User: The target is an HTH merR-type domain-containing protein.

Target sequence: MRIGDLAMIVGVSVATIRYYEQEGLIEEPERSDSNYRSYGSETVARLGFIRRCRSLGMSLTEIRRLLKLTEAPDANCGEVDELLDKHISNVREQRRNLAKLERALRTLRADCHTSGQVRGCGILRDSALISEDSGAQIRK

Starting minibinder: MTNKEKLDLVEFLMFIYNQAIFAVRALLAEDPNNPVLQRIEAALLKIWYALNDEYDRLDKIVDQERKAKKGGGDNQ

Predicted starting complex, target first:
Amino acid sequence: MRIGDLAMIVGVSVATIRYYEQEGLIEEPERSDSNYRSYGSETVARLGFIRRCRSLGMSLTEIRRLLKLTEAPDANCGEVDELLDKHISNVREQRRNLAKLERALRTLRADCHTSGQVRGCGILRDSALISEDSGAQIRK
Amino acid sequence: MTNKEKLDLVEFLMFIYNQAIFAVRALLAEDPNNPVLQRIEAALLKIWYALNDEYDRLDKIVDQERKAKKGGGDNQ
């Protein structure tokens, strides 16, 4: 298939496909009898794999490592597992942090509605350090 | 413009037209018999295939120029 058809099927740009060829993530194809770069089903599968890894937040450097490991006769599956566990842990931590942020924002909104004054807002008291100082002059 | 610069421009235009085709197809999924959307899709695909042909032409030329530079100027 032509590079344009490949891009449309996989859902990546032609520029991305050519970049992956230049970086050695996919093999350069042979030209067809009609003189265009001809891509096969194996390239579709490889691009699909790379795209899935990207959607999981993996860098191209990490994907290159995975691809090299699959090509090695003595590939160590433990290295793949460690990489995936790291990304899973990062995603879980981000989920927890977003949940904490959501709860903090909901509390602030409720406190601000009740007070109507900035110095009465709970998050601004803690974060802006309205200060334990006696000075009514603190205005941040 | 160099042939490499022309190739890069065609790649960019292919990306733009690909996005437009996907958007029109999403609208057609909701209104499949819309004759205006059908005509727009057909026009976009016509341009898309022309860009594909130009890409393949320029890609060959750019590839030949790259090989000639590495080979010390051998023809072909």

Expert: All structures and outcomes here are a model's predictions, plausible but not confirmed by measurement.

User: What does Y55F/D63K do to the binder?

Expert: Computed binding goes down. The pair removes a hydroxyl and reverses a charge on helix 2, but neither design has a reliable placement on the target, so contacts cannot explain the drop. The starting design remains the reference, the design each variant is built on and compared with.

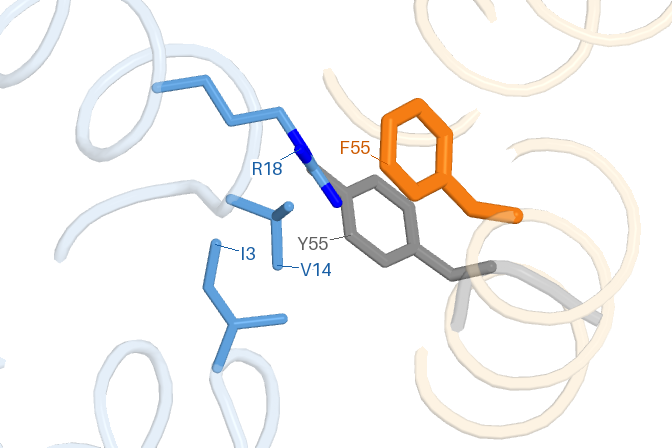
Y55F, with the old side chain in gray, the new one in orange, and target residues I3, V14 and R18 in blue. Here and below, any dashes link polar atoms that lie close in one sampled model; some don't hold up in repeat predictions, and the text doesn't count them.

User: And Y55H alone?

Expert: Predicted affinity stays about level. With this smaller, more polar ring the binder still has no settled position, and the change is not kept.

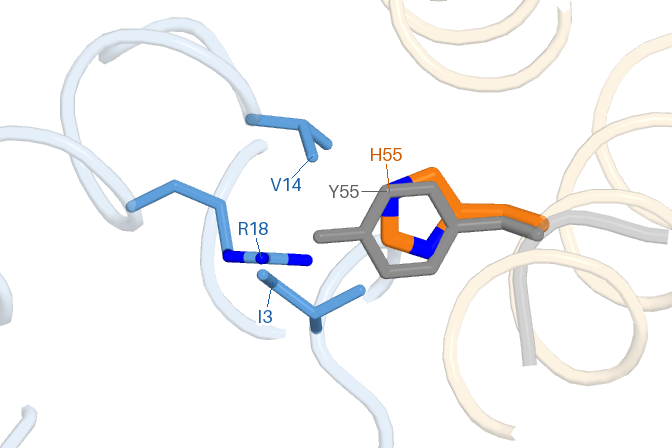
Y55H beside target residues I3, V14 and R18.

User: What about N52Q?

Expert: Predicted affinity rises, and the binder now takes up a defined position. Q52, on helix 2, lies against the target's R2 and G4 and hydrogen bonds to the backbone of G4 and D5, while its own backbone bonds to R2. The extra methylene probably provides reach that asparagine lacks. This variant becomes the reference.

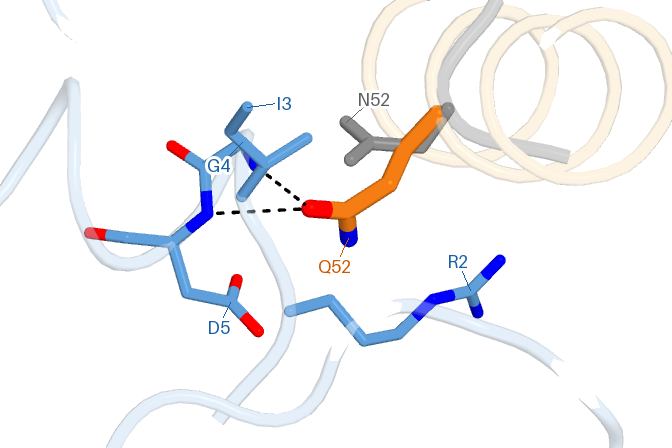
N52Q with target residues R2, I3, G4 and D5.

User: How does E11D fare?

Expert: Computed binding goes down sharply. In the reference, E11 on helix 1 rests against the target's V14 and A15; with aspartate, the binder can no longer be placed reliably. The charge is the same, which suggests that side-chain length matters here.

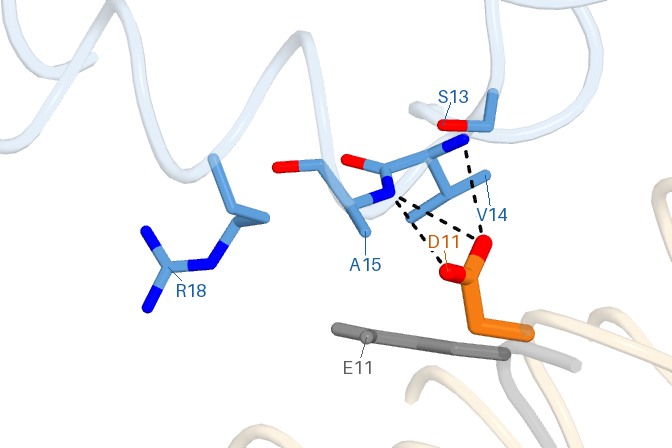
E11D near target residues S13, V14, A15 and R18.

User: What happens with M14Y?

Expert: It is predicted to diminish binding greatly. The binder's M14, also on helix 1, sits against the target's V14, and the variant has no dependable binding position. A rigid ring may not fit where flexible methionine does.

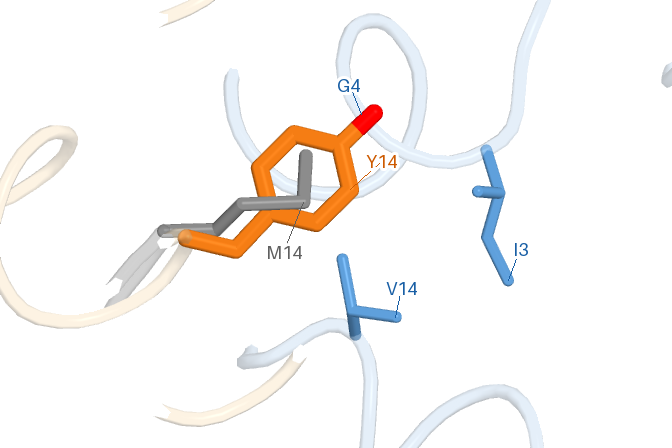
M14Y with target residues I3, G4 and V14.

User: And M14K/W48Q?

Expert: Predicted affinity falls steeply, and the docking again becomes uncertain. In the reference, M14 meets the target's V14, while W48 on helix 2 covers its G4 and M8. Polar replacements probably suit these nonpolar surfaces poorly, though their effects cannot be separated.

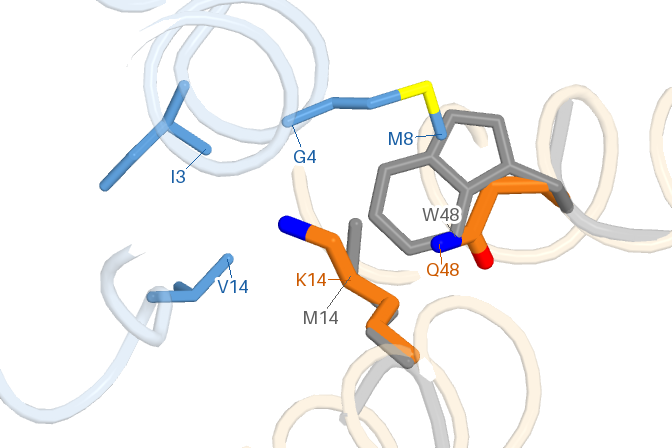
M14K/W48Q laid onto the reference's pose, with target residues I3, G4, M8 and V14.

User: What does Q52F do?

Expert: Computed binding goes far down, with no trustworthy placement left. Phenylalanine may be too bulky for the spot glutamine occupies against the target's R2, G4 and D5.

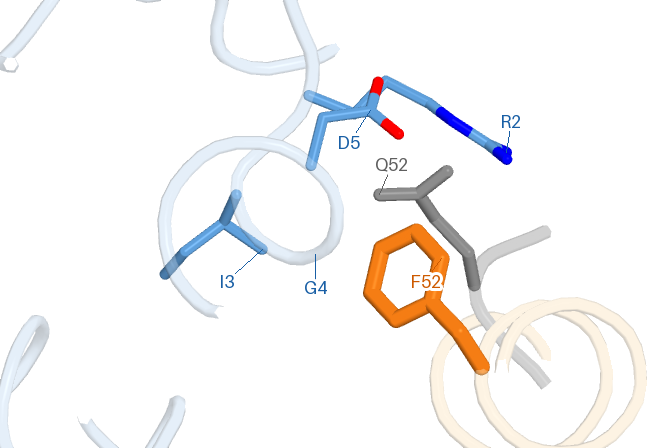
Q52F beside target residues R2, I3, G4 and D5.

User: And Q52D?

Expert: This too is predicted to diminish binding severely, and the binder loses its defined position. Aspartate is as short as the original asparagine and would put a negative charge near the target's D5, both plausible liabilities. The reference still carries only N52Q.

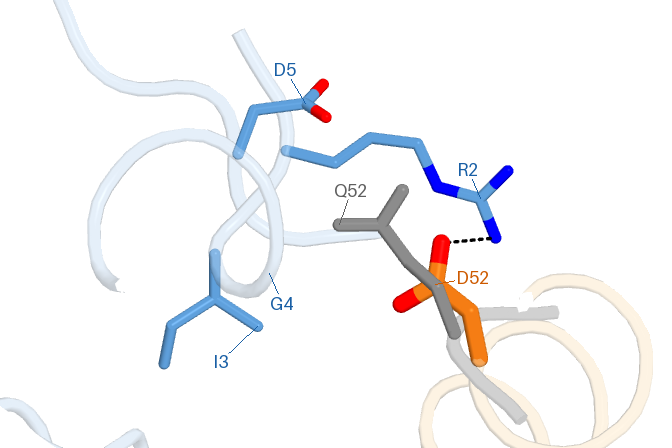
Q52D beside target residues R2, I3, G4 and D5.

User: What about N18Q?

Expert: Predicted affinity rises substantially. The binder's N18, on helix 1, only grazes the target's M8, whereas Q18 settles against it and hydrogen bonds to the backbone of A7 and V12. The longer side chain seems to bring the amide within reach of that backbone. Elsewhere, the binder's F22 gains contact with the target's G11, and Q52 loses its backbone bond to the target's R2. N18Q/N52Q is now the reference.

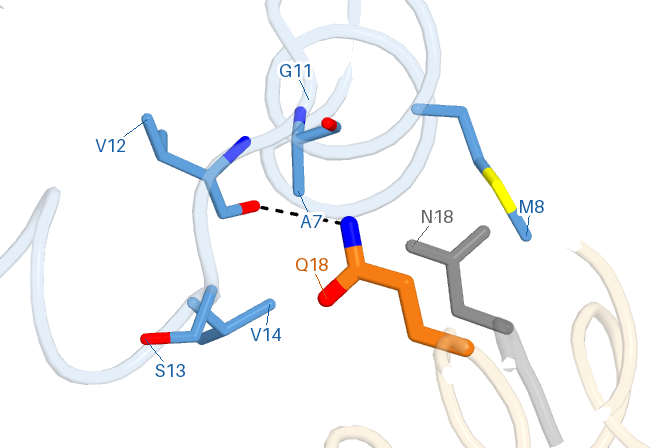
N18Q among target residues A7, M8, G11, V12, S13 and V14.

User: How does Q52F fare on this reference?

Expert: Computed binding goes down heavily. F52 lies on the target's R2, I3 and G4 without glutamine's hydrogen bonds. The binder's L45 and Y49 pick up the target's M8 and D5, respectively, but E11 and M14 come off the target's V14, and Y55 off its I3. The ring apparently shifts the binder away from that nonpolar patch.

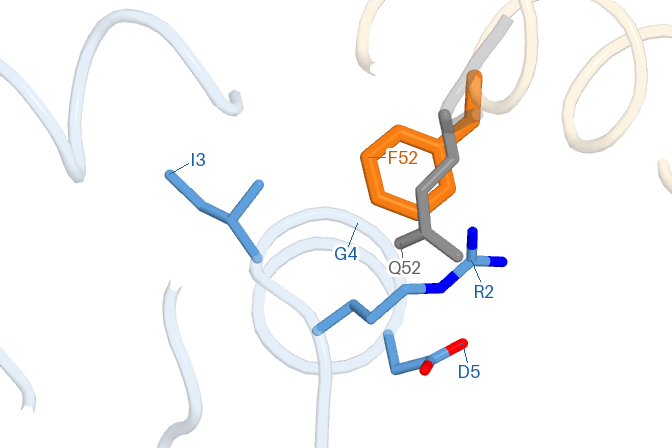
Q52F with target residues R2, I3, G4 and D5.

User: What happens with Y55R?

Expert: Predicted affinity falls a long way. Like tyrosine, arginine leans on the target's I3 and V14, but it sets a positive charge beside the target's R18, and repulsion is the likely cost. The binder's E11 also loses the target's A15, and a new salt bridge from D63 to the target's R37 does not make up the difference.

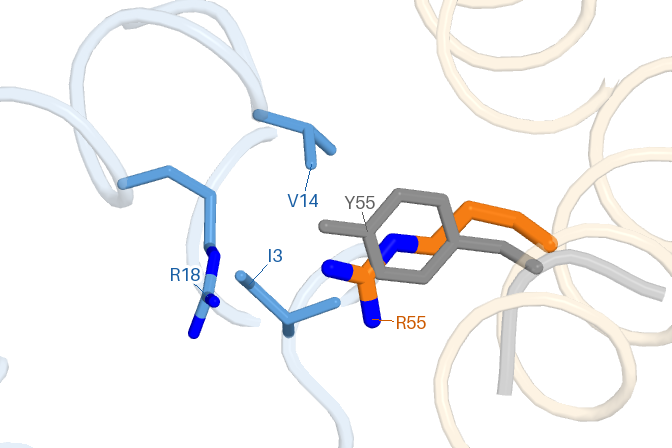
Y55R near target residues I3, V14 and R18.

User: And Q52L?

Expert: Computed binding is essentially unchanged. Leucine gives up the hydrogen bonds to the target's G4 and D5 backbone but still nestles against R2 and G4. Its own backbone bonds to R2, and the binder's Y49 gains a bond to D5. Glutamine's amide is therefore replaceable, and an uncharged side chain of suitable size may be what counts. The reference keeps Q52.

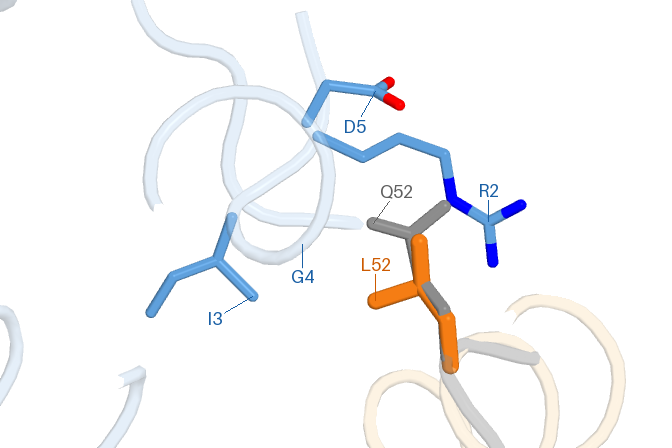
Q52L alongside target residues R2, I3, G4 and D5.

User: What does Y55L do?

Expert: It is predicted to diminish binding. Leucine only brushes the target's I3 and V14, so it probably fills the space less well than tyrosine. The binder's E11 gains a salt bridge to the target's R18, while D63 ends up near the like-charged E28 of the target. Y55 stays.

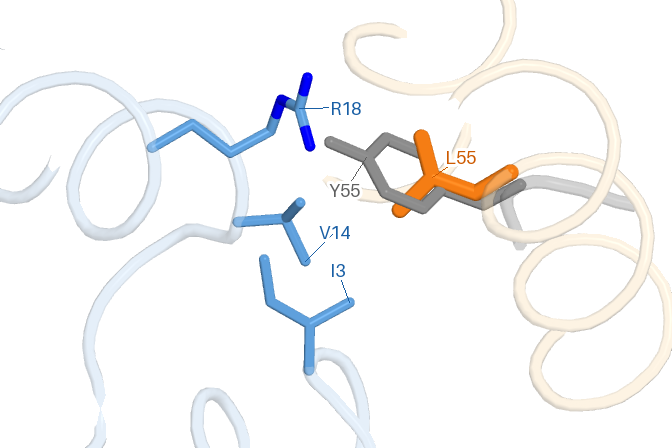
Y55L with target residues I3, V14 and R18.

User: What about Y49E?

Expert: Predicted affinity holds roughly steady. Y49, on helix 2, hardly reaches the target's D5, whereas E49 forms a salt bridge with its R2, and the backbone of the binder's Q52 bonds to R2 again. The ion pair may only repay the cost of drawing charges away from water. The change is not carried forward.

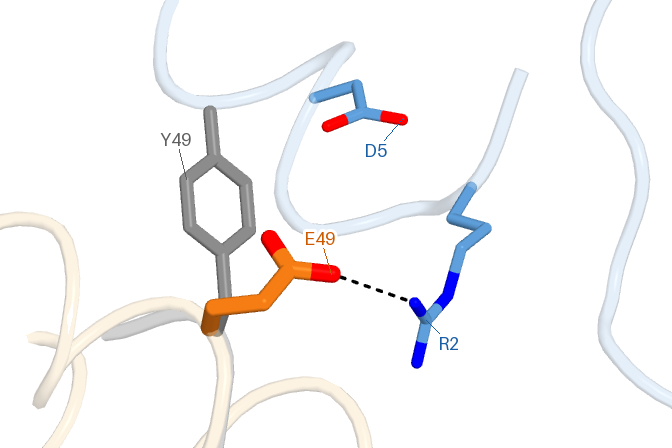
Y49E near target residues R2 and D5.

User: And V36T?

Expert: Computed binding hardly moves. Neither valine nor the similarly shaped threonine makes lasting contact with the target from this helix 2 position, and the reference keeps V36.

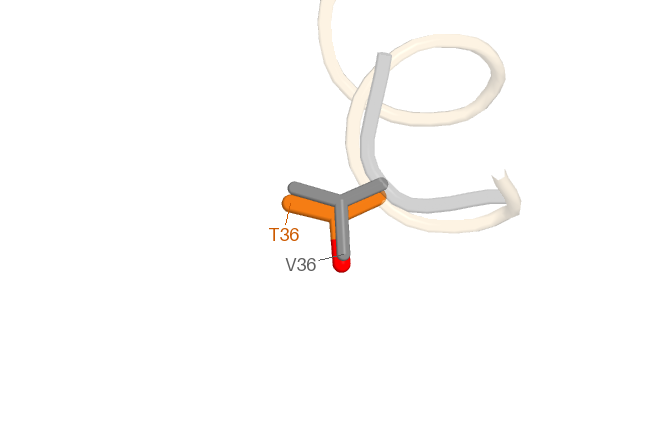
V36T, with no target residue close enough to be drawn.

User: How does E11M/K60Y fare?

Expert: The pair is predicted to boost binding. M11 keeps glutamate's contact with the target's V14, though not with A15. On helix 2, K60 touches the target's N35, while Y60 lies against both N35 and R31. Methionine is a natural nonpolar partner for valine, and aromatic rings often sit well on arginine, but either change or both could be responsible. Both join the reference.

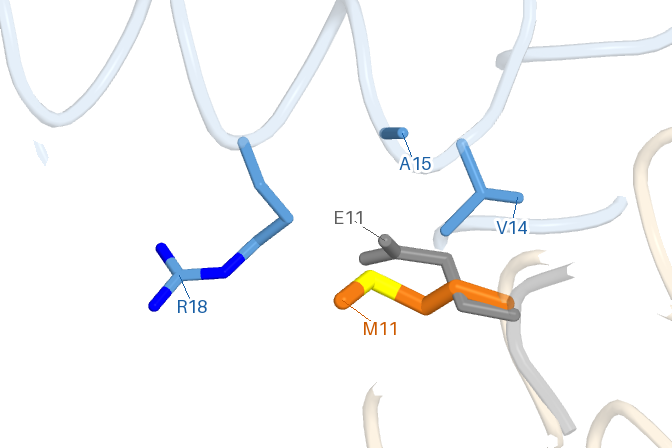
E11M beside target residues V14, A15 and R18.

User: What happens with Q52Y?

Expert: Predicted affinity falls sharply. Tyrosine contacts the target's R2, G4 and D5 and hydrogen bonds to D5, but loses glutamine's bonds to the target backbone. The binder's M11 and D63 also gain contact with the target's A15 and R31, respectively. These contacts do not readily explain so large a drop, although it matches phenylalanine in suggesting that a ring is too bulky here.

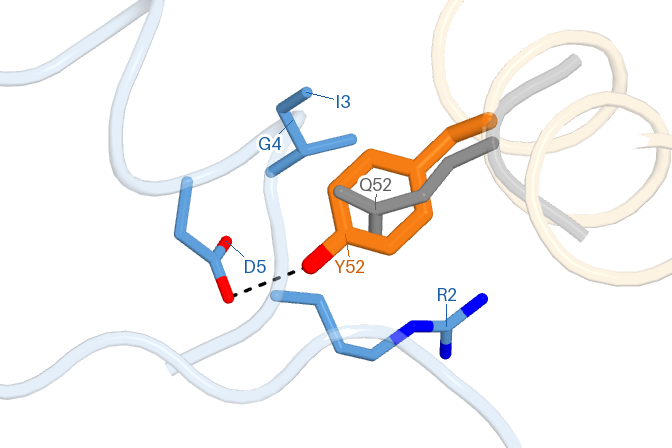
Q52Y with target residues R2, I3, G4 and D5.

User: And M14I/Q52D?

Expert: Computed binding goes down by a wide margin. The branched I14 only skims the target's V14, where methionine sits firmly. D52 forms a salt bridge with the target's R2 and keeps the bond to G4's backbone, but loses the bond to D5 and sits near its negative charge. New contacts from the binder's M11 and F15 to the target's A15 and S13 do not compensate. Q52D is damaging alone on an earlier reference, so it may account for much of this; the share of M14I is unknown.

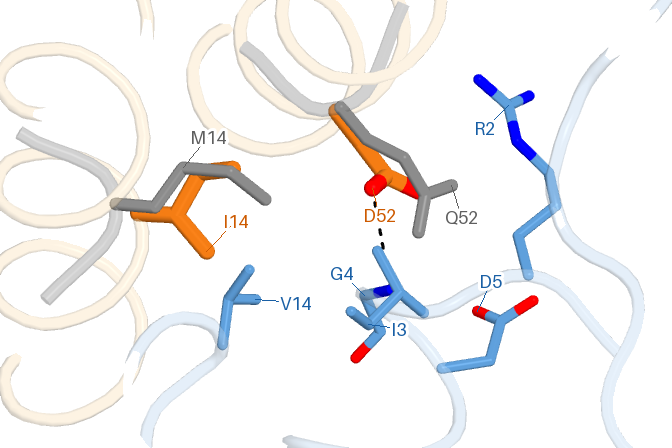
M14I/Q52D with target residues R2, I3, G4, D5 and V14.

User: Which design comes out best overall?

Expert: The one carrying E11M/N18Q/N52Q/K60Y. Its predicted affinity is far above that of the start, and its interface is modelled with confidence.

Its sequence: MTNKEKLDLVMFLMFIYQQAIFAVRALLAEDPNNPVLQRIEAALLKIWYALQDEYDRLDYIVDQERKAKKGGGDNQ

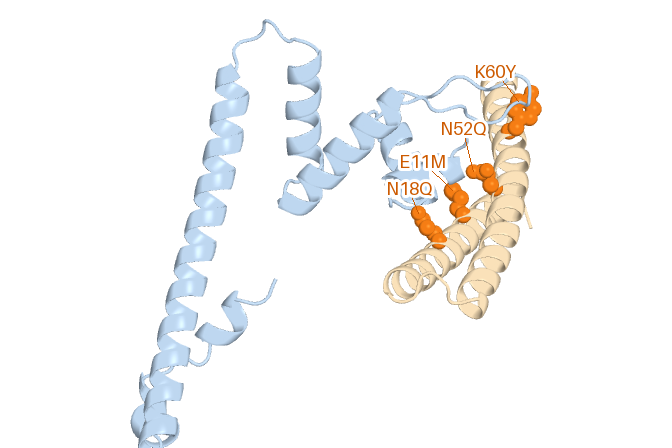
The whole final complex, with the target in pale blue, the binder in pale orange and the side chains that differ from the start as orange spheres.

User: What does this target want from a binder?

Expert: The predictions favor nonpolar cover for the target's I3, G4, M8, G11 and V14. The binder supplies it through M11, M14, I21 and F22 on helix 1, and W48 and Y55 on helix 2. Position 55 suits tyrosine, which spans the target's I3 and V14 while hydrogen bonding to its R18.

They also favor reach at binder positions 18 and 52. Glutamine at 18 gets to the backbone of the target's A7 and V12. Position 52 suits a medium-sized, uncharged side chain, with glutamine and leucine doing about equally well.

Along helix 2, the binder's acidic residues meet the target's arginines: D53 and D56 pair with R2, D59 with R18, R31 and R37, and D63 with R31, on which Y60 also rests. These roles, like those of I21, F22 and W48, are read from the modelled structure, since no variant isolates them.

The predictions argue against an aromatic ring or aspartate at binder position 52, aspartate at 11, tyrosine at 14, arginine or leucine at 55, and making 14 and 48 polar together. They favor side chains that fit closely and keep like charges apart, and an added salt bridge does not by itself ensure better computed binding.